# A helical minibinder against a Bacteroidota cold-shock protein

The starting design was an 84-residue minibinder with three helices, two of which lay across the β-sheet of a cold-shock protein from Bacteroidota.

Target: MSPENIPLGIPKLENLPVDPIRSGTVTFFNESKGYGFIRDAQTQESLFVHVNGIAEQIKEGNTVTFQVEKGAKGLNAVKVKRLAK

Starting binder: SNNNKAKNAAGSEEEARFILLDAMQKLYDRIEKLLEAEDIDMKKIKYYLSTMRAIMRFYEKRGVLSEEAINLFREILKKVKAKQ

The two are predicted to dock like this:
């Protein structure tokens, strides 16, 4: 997302205290290929998650906690755990 | 350690392209099915559209967004507008 003249009210990480443990909602999950996307509750941005980064079985609609891993190519969700039991 | 080909949770660029198109196609198909329903659930359709857009933005930041993925989004938007 460009930070210039397209402010849509979505919070950004740059100007807010960042909790190392994040929460969000699984917005897409492909069980057969083992990946999904999580919408971060604070930033409203989507983050990729591979099944290897998930501690528990998840599905679309689940509320999860996760951590953000910074890599050379961007941010991914890791250590994903289902919040609701 | 630098130089190591440590597995990155993000995967390779080729894998990222596959994942992008796979997710976009599956969301496309879900929206198409919803558009065929007797009572069209526009709230769920808008949620899937928002998801498609957010996925494209994630891959845009990684330099992997393809014209094919954008065209899938454009096409399903056109179908949604045609129903409403």

From helix 1, Ile19, Ala23, Lys26 and Leu27 covered the target's Phe28, Tyr35 and Phe48, while Ile55, Phe58 and Tyr59 of helix 2 gathered around its Phe37. Polar contacts lined the edges, including salt bridges from the binder's Arg30 and Lys61 to the target's Glu60 and Glu45. All structures and effects on binding described here were computed with a model rather than measured.

## The aromatic face and its rim

The first mutant, Ala54Ser + Arg62Gln + Glu67Gln, had much stronger predicted binding than the start and became the running best. In helix 2, Ala54 had only grazed the target's Arg39 and Ser46, whereas serine hydrogen-bonded to Ser46. Gln62 stayed against the target's Lys73, as arginine had, but without a like charge. Either could have helped. Position 67 in helix 3 made no lasting contact with either side chain.

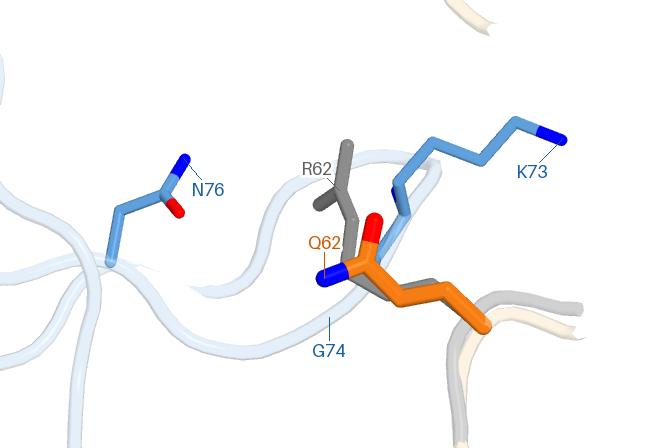
Arg62Gln beside the target's Lys73, Gly74 and Asn76, with the old side chain in gray, the new one in orange and target residues in blue. In every panel, a dashed line is a polar contact in that particular model; a bond that most other predictions lack is treated as absent in the text.

Ala10Leu + Ala23Thr + Tyr59Phe improved predicted binding again, and all three substitutions were carried forward. Leu10, in the loop before helix 1, reached the target's Phe48 and Lys73 where alanine had no steady contact. Thr23 kept Phe28, added Phe37 and hydrogen-bonded to Tyr35, while Phe59 held Phe37 as tyrosine had. Fuller burial of the aromatic face plausibly outweighed the loss of the binder's Asp22 and Lys26 contacts with Lys33 and Asn30. The backbone of binder Ala6 also gained a hydrogen bond to His50.

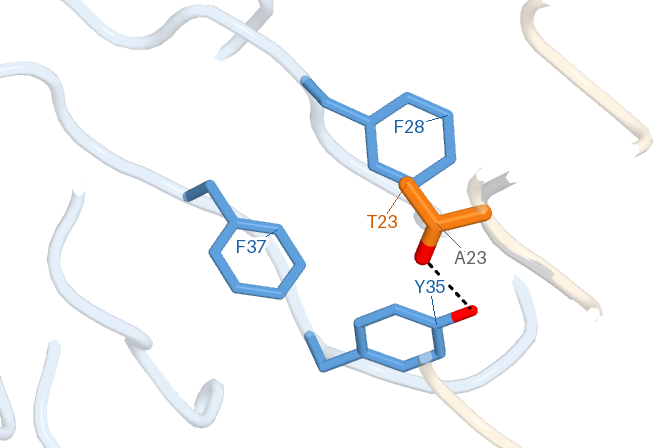
Ala23Thr with the target's Phe28, Tyr35 and Phe37.

With Lys5Thr + Ile19Val + Ile70Val, predicted binding was essentially unchanged, so the running best stood. Valine at 19 still touched the target's Tyr35, Phe37 and Phe48, suggesting that a shorter branched side chain could serve. Binder positions 5 and 70 stayed clear of the target.

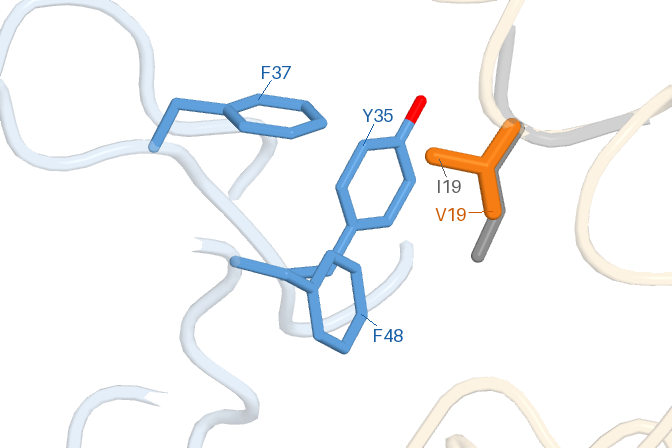
Ile19Val with the target's Tyr35, Phe37 and Phe48.

Glu13Asp + Ile19Arg + Ser54Asp ranked far worse and was dropped. Asp13 in helix 1 turned a glancing contact with the target's Lys73 into a salt bridge, and Asp54 traded the Ser46 hydrogen bond for a bridge to Arg39. Arg19, however, lost Phe37 and brought a charge between Tyr35 and Phe48. Burying that charge may have cost more than the new ion pairs returned.

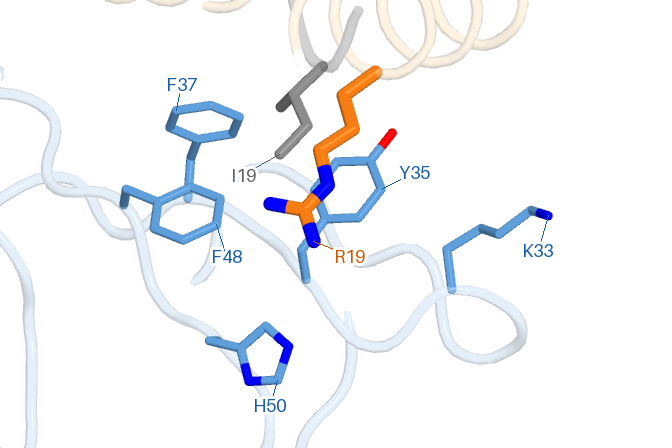
Ile19Arg with the target's Lys33, Tyr35, Phe37, Phe48 and His50.

Predicted binding was reduced for Glu13Asp + Tyr48Trp + Gln62Lys, which was also set aside. Asp13 again paired with the target's Lys73, while Trp48 in helix 2 lost tyrosine's faint contact with Glu60. In the running best, Gln62 touched Gly74 and hydrogen-bonded to its backbone. Lysine bonded to the backbone of Lys73 instead and put a positive charge back beside it, a possible source of the penalty.

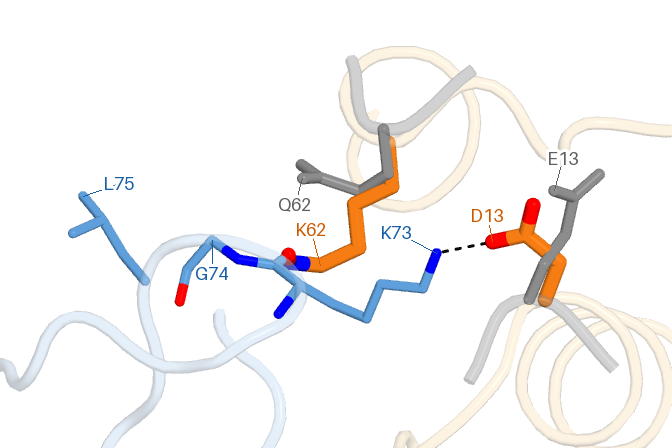
Gln62Lys and Glu13Asp near the target's Lys73, Gly74 and Leu75.

## The N-terminal loop and helix 2

Leu10Val + Thr51Glu + Phe58Leu was computed to be strongly unfavorable. Val10 no longer reached the target's Phe48 or Lys73, and Leu58 kept Phe37 but lost Ser46 and Phe48. Glu51 stayed against Thr27 and added hydrogen bonds to Thr27 and Ser46 and a salt bridge to Arg39. These apparently could not offset the thinner cover over Phe48 and the loss of binder Thr23's bond to Tyr35.

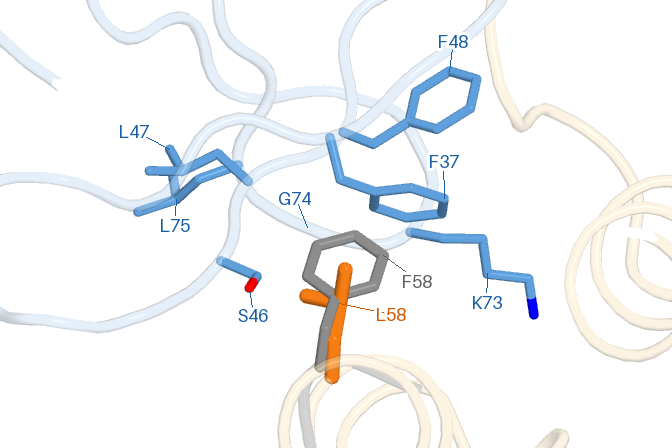
Phe58Leu with the target's Phe37, Ser46, Leu47, Phe48 and Lys73.

Lys7Ser + Ser12Tyr + Ile55Val gave weaker predicted binding. Tyr12 swapped a marginal contact with the target's Lys73 for one with Ala72, and Val55 still met Phe37. But the backbone bonds from binder residues 6 and 7 to His50 disappeared, Leu10 left Phe48, and Thr23 lost its Tyr35 bond. The loop seemed to have loosened, though no single substitution could be blamed.

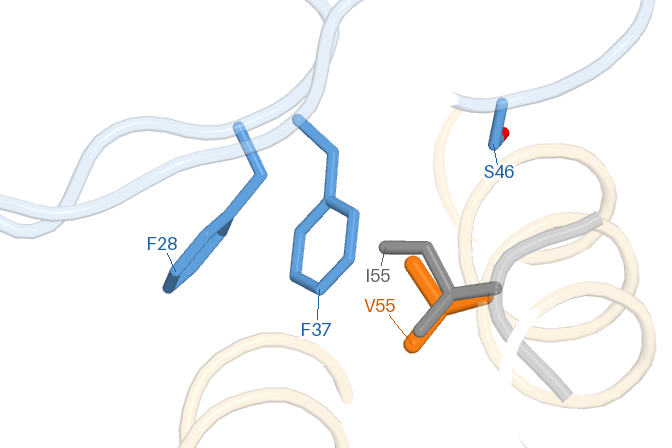
Ile55Val with the target's Phe28, Phe37 and Ser46.

The Lys7Ala + Ser54Pro + Ile55Gln mutant ranked much worse. Ala7 lost the backbone bond to His50, and Pro54 gave up the Ser46 bond, only brushing the target's Gln44 and Ser46. Proline probably strained helix 2, while Gln55 set a polar amide against Phe37 in place of hydrocarbon. In helix 1, Ile19 lost Phe37 and Thr23 its Tyr35 bond.

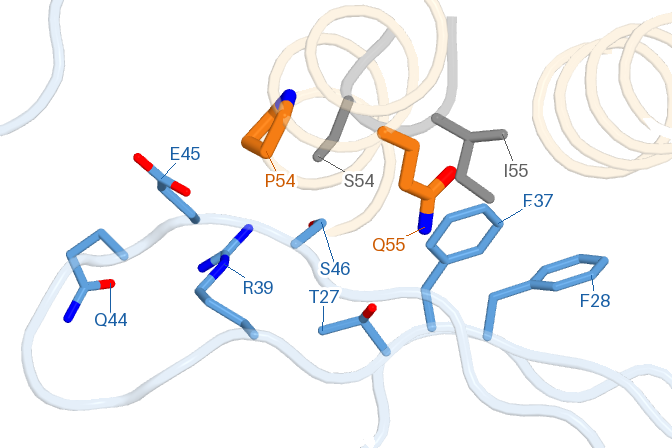
Ile55Gln and Ser54Pro with target residues including Phe37, Arg39, Gln44 and Ser46.

## Around the target's Phe28, Phe37 and His50

For Glu13Leu + Phe18Tyr + Leu27Val + Phe59Asn, predicted binding fell sharply. The model could not place this binder reliably, so only the old contacts were informative. Glu13 and Phe18 had lain near the target's Lys73 and Lys33, Leu27 against Phe28, and Phe59 against Phe37. Shrinking one nonpolar partner of these rings and making the other polar may have undermined the central packing.

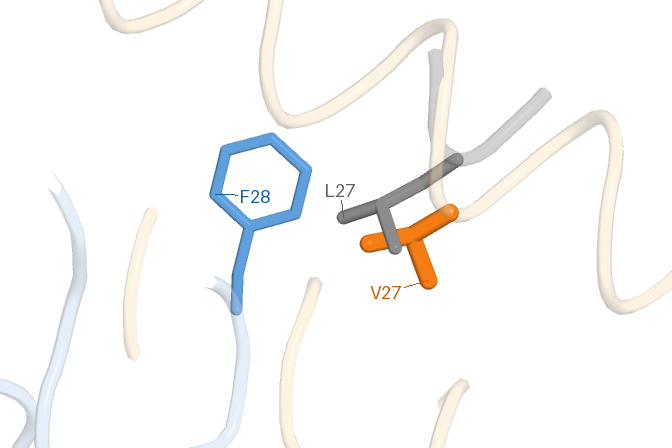
Leu27Val beside the target's Phe28.

Lys7Arg + Ala9Phe + Phe58Leu ranked about level with the running best and was not adopted. Arg7 lost the bond to the target's His50, and Phe9 lost alanine's slight contacts with Phe48, His50 and Asn76. Leu58 kept Phe37 and Ser46 and exchanged Phe48 for Leu47. Leucine could thus be tolerated at 58, at least in this combination, where Leu10 was retained.

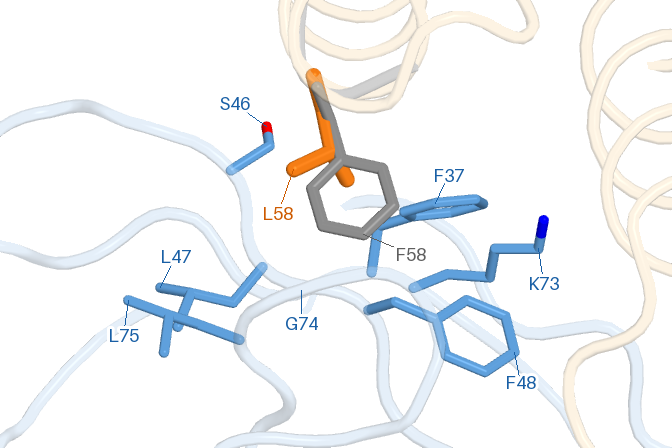
Phe58Leu among the target's Phe37, Ser46, Leu47 and Phe48.

Predicted binding was much weaker with Lys7Leu + Ser50Ala + Phe59Met. Each position lost its contact: residue 7 the backbone bond to the target's His50, residue 50 the hydrogen bond to Arg39, and residue 59 the packing against Phe37. Since the previous mutant had tolerated losing the His50 bond, the missing hydroxyl and aromatic ring were the likelier causes.

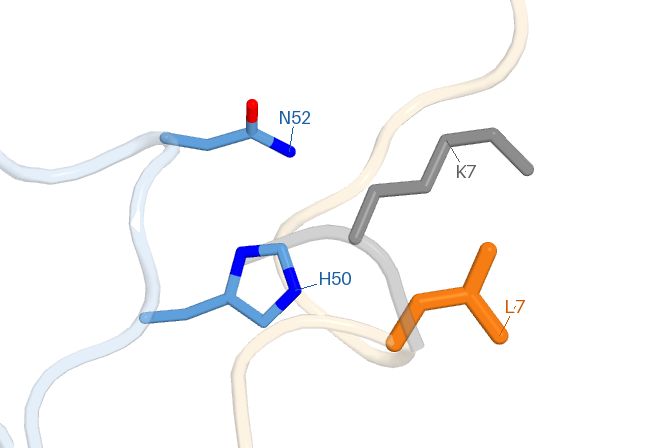
Lys7Leu near the target's His50 and Asn52.

Asp22Tyr + Lys61Asn + Gln62Val left predicted binding about the same, and the running best stayed. Tyr22 kept the hydrogen bond to the target's Asn30, lost that to Tyr35 and leaned on Lys33. Asn61 gave up the Glu45 salt bridge, and Val62 retained Lys73 but not Gly74. These rim contacts seemed dispensable, unless gains and losses cancelled.

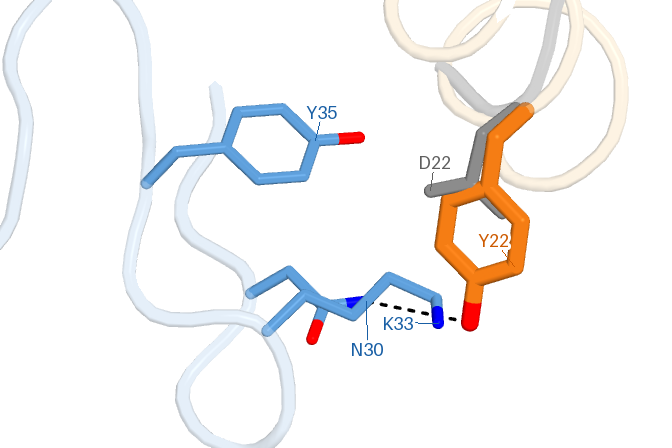
Asp22Tyr with the target's Asn30, Lys33 and Tyr35.

## Around the target's Tyr35 and Phe48

Lys7Ser + Ile19Val + Phe58Leu was computed to be unfavorable. Ser7 kept the backbone bond to the target's His50, Val19 kept its aromatic partners, and Leu58 again exchanged Phe48 for Leu47. The contacts did not really explain the decline. Val19 and Leu58 had each appeared in a neutral mutant, so perhaps their small losses of bulk added up, or Ser7 carried a cost.

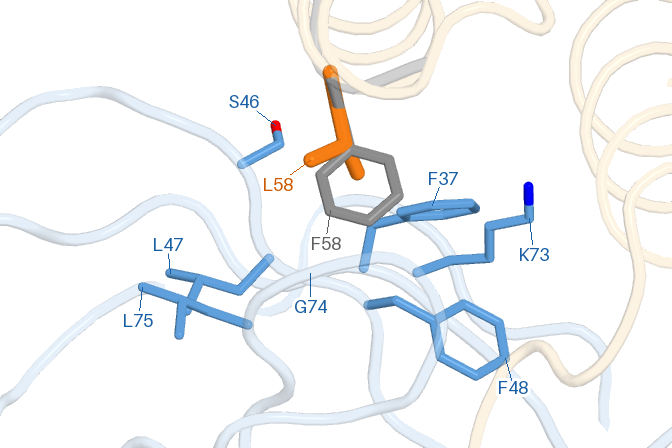
Phe58Leu beside the target's Phe37, Leu47 and Phe48.

Ile19Ser + Asp22Asn + Ile55Asp greatly reduced predicted binding and left no trustworthy docked structure. Ile19 had covered the target's Tyr35, Phe37 and Phe48, Ile55 had covered Phe37, and Asp22 had bonded to Asn30 and Tyr35. Replacing both isoleucines with small polar groups presumably stripped the rings of their hydrophobic partners.

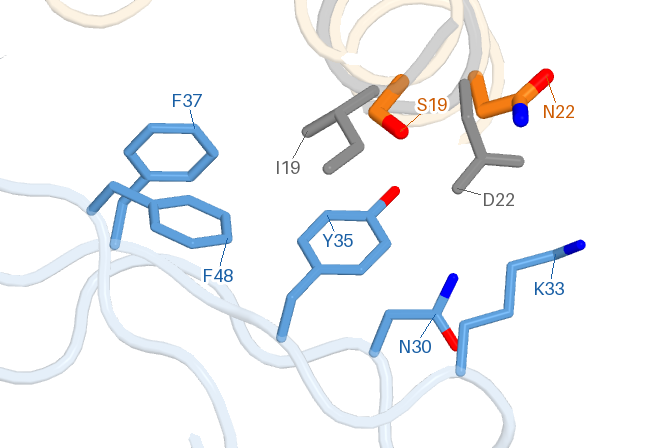
Ile19Ser and Asp22Asn, laid onto the running best's pose, with the target's Asn30, Lys33, Tyr35, Phe37 and Phe48.

Leu10Phe + Glu13Gln + Ile19Phe + Lys61Pro ranked far below the running best, also without a dependable binding mode. Leu10 and Ile19 had shared the target's Phe48, and larger rings may have crowded it. Proline could have distorted helix 2 while removing the Glu45 salt bridge. Glu13 had only skimmed Lys73.

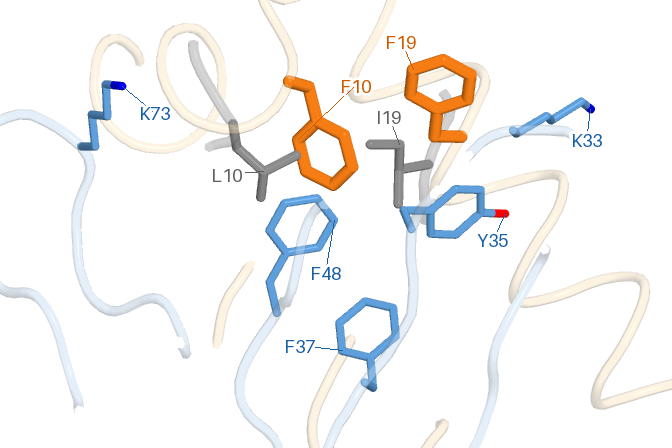
Ile19Phe and Leu10Phe with the target's Lys33, Tyr35, Phe37, Phe48 and Lys73.

## The edges of helices 1 to 3

Lys26Met + Ser54Gly + Glu60Arg + Ile70Val improved predicted binding and became the running best. The binder's Glu60 had made no steady contact, but arginine hydrogen-bonded to the backbone of the target's Pro3 and Ile6 and lay against Glu4 and Leu8. Val70 now met Pro3 and Ile6, and binder Arg53 met Leu8. Met26 kept Phe28 and added Asn30, while Gly54 surrendered the Ser46 hydrogen bond.

Engaging the target's N-terminal segment was the likeliest source of the gain. Val70 had not achieved this in the earlier mutant, which pointed toward Arg60, although arginine was never tested alone.

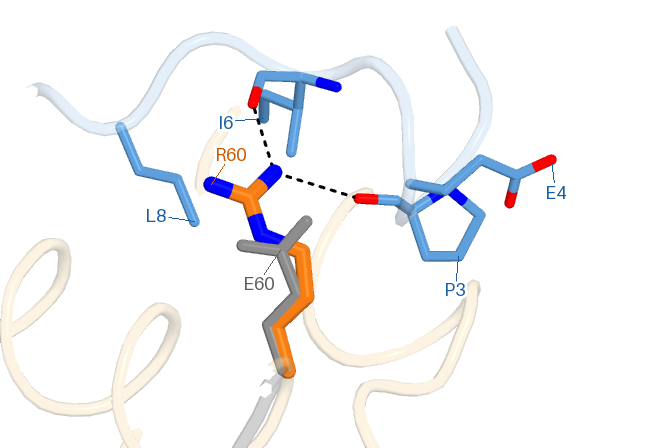
Glu60Arg with the target's Pro3, Glu4, Ile6 and Leu8, the old binder laid onto the new pose.

## What the target wants

That last mutant was the best overall, with a confidently modelled interface and much stronger predicted binding than the start. It carried Ala10Leu + Ala23Thr + Lys26Met + Ala54Gly + Tyr59Phe + Glu60Arg + Arg62Gln + Glu67Gln + Ile70Val.

Final binder: SNNNKAKNALGSEEEARFILLDTMQMLYDRIEKLLEAEDIDMKKIKYYLSTMRGIMRFFRKQGVLSQEAVNLFREILKKVKAKQ

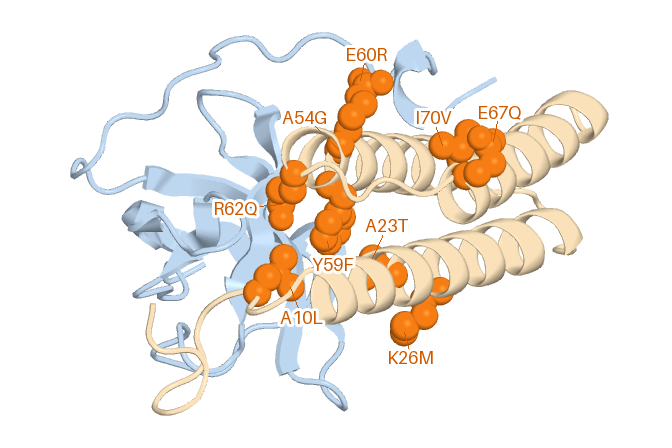
The final complex, with the target in pale blue, the binder in pale orange and side chains that differ from the start as orange spheres.

The predictions favored close, largely nonpolar cover of the target's Phe28, Tyr35, Phe37 and Phe48. On the binder, that meant leucine at 10 and 27, branched aliphatic residues at 19 and 55, threonine at 23, methionine at 26, and phenylalanine at 59 and preferably 58. Around this core they favored serine at 50 facing Arg39, a small uncharged residue at 54, and a neutral one at 62 beside Lys73. Arginine at 60 and valine at 70 extended the interface to the target's N-terminal segment.

Because substitutions came in groups, these preferences remain inferences. The predictions argued against polar or charged residues at 19, 55 and 59, extra bulk at 10 and 19 together, and proline in helix 2. Added salt bridges at the rim did not rescue mutants that disturbed the packing over the aromatic face.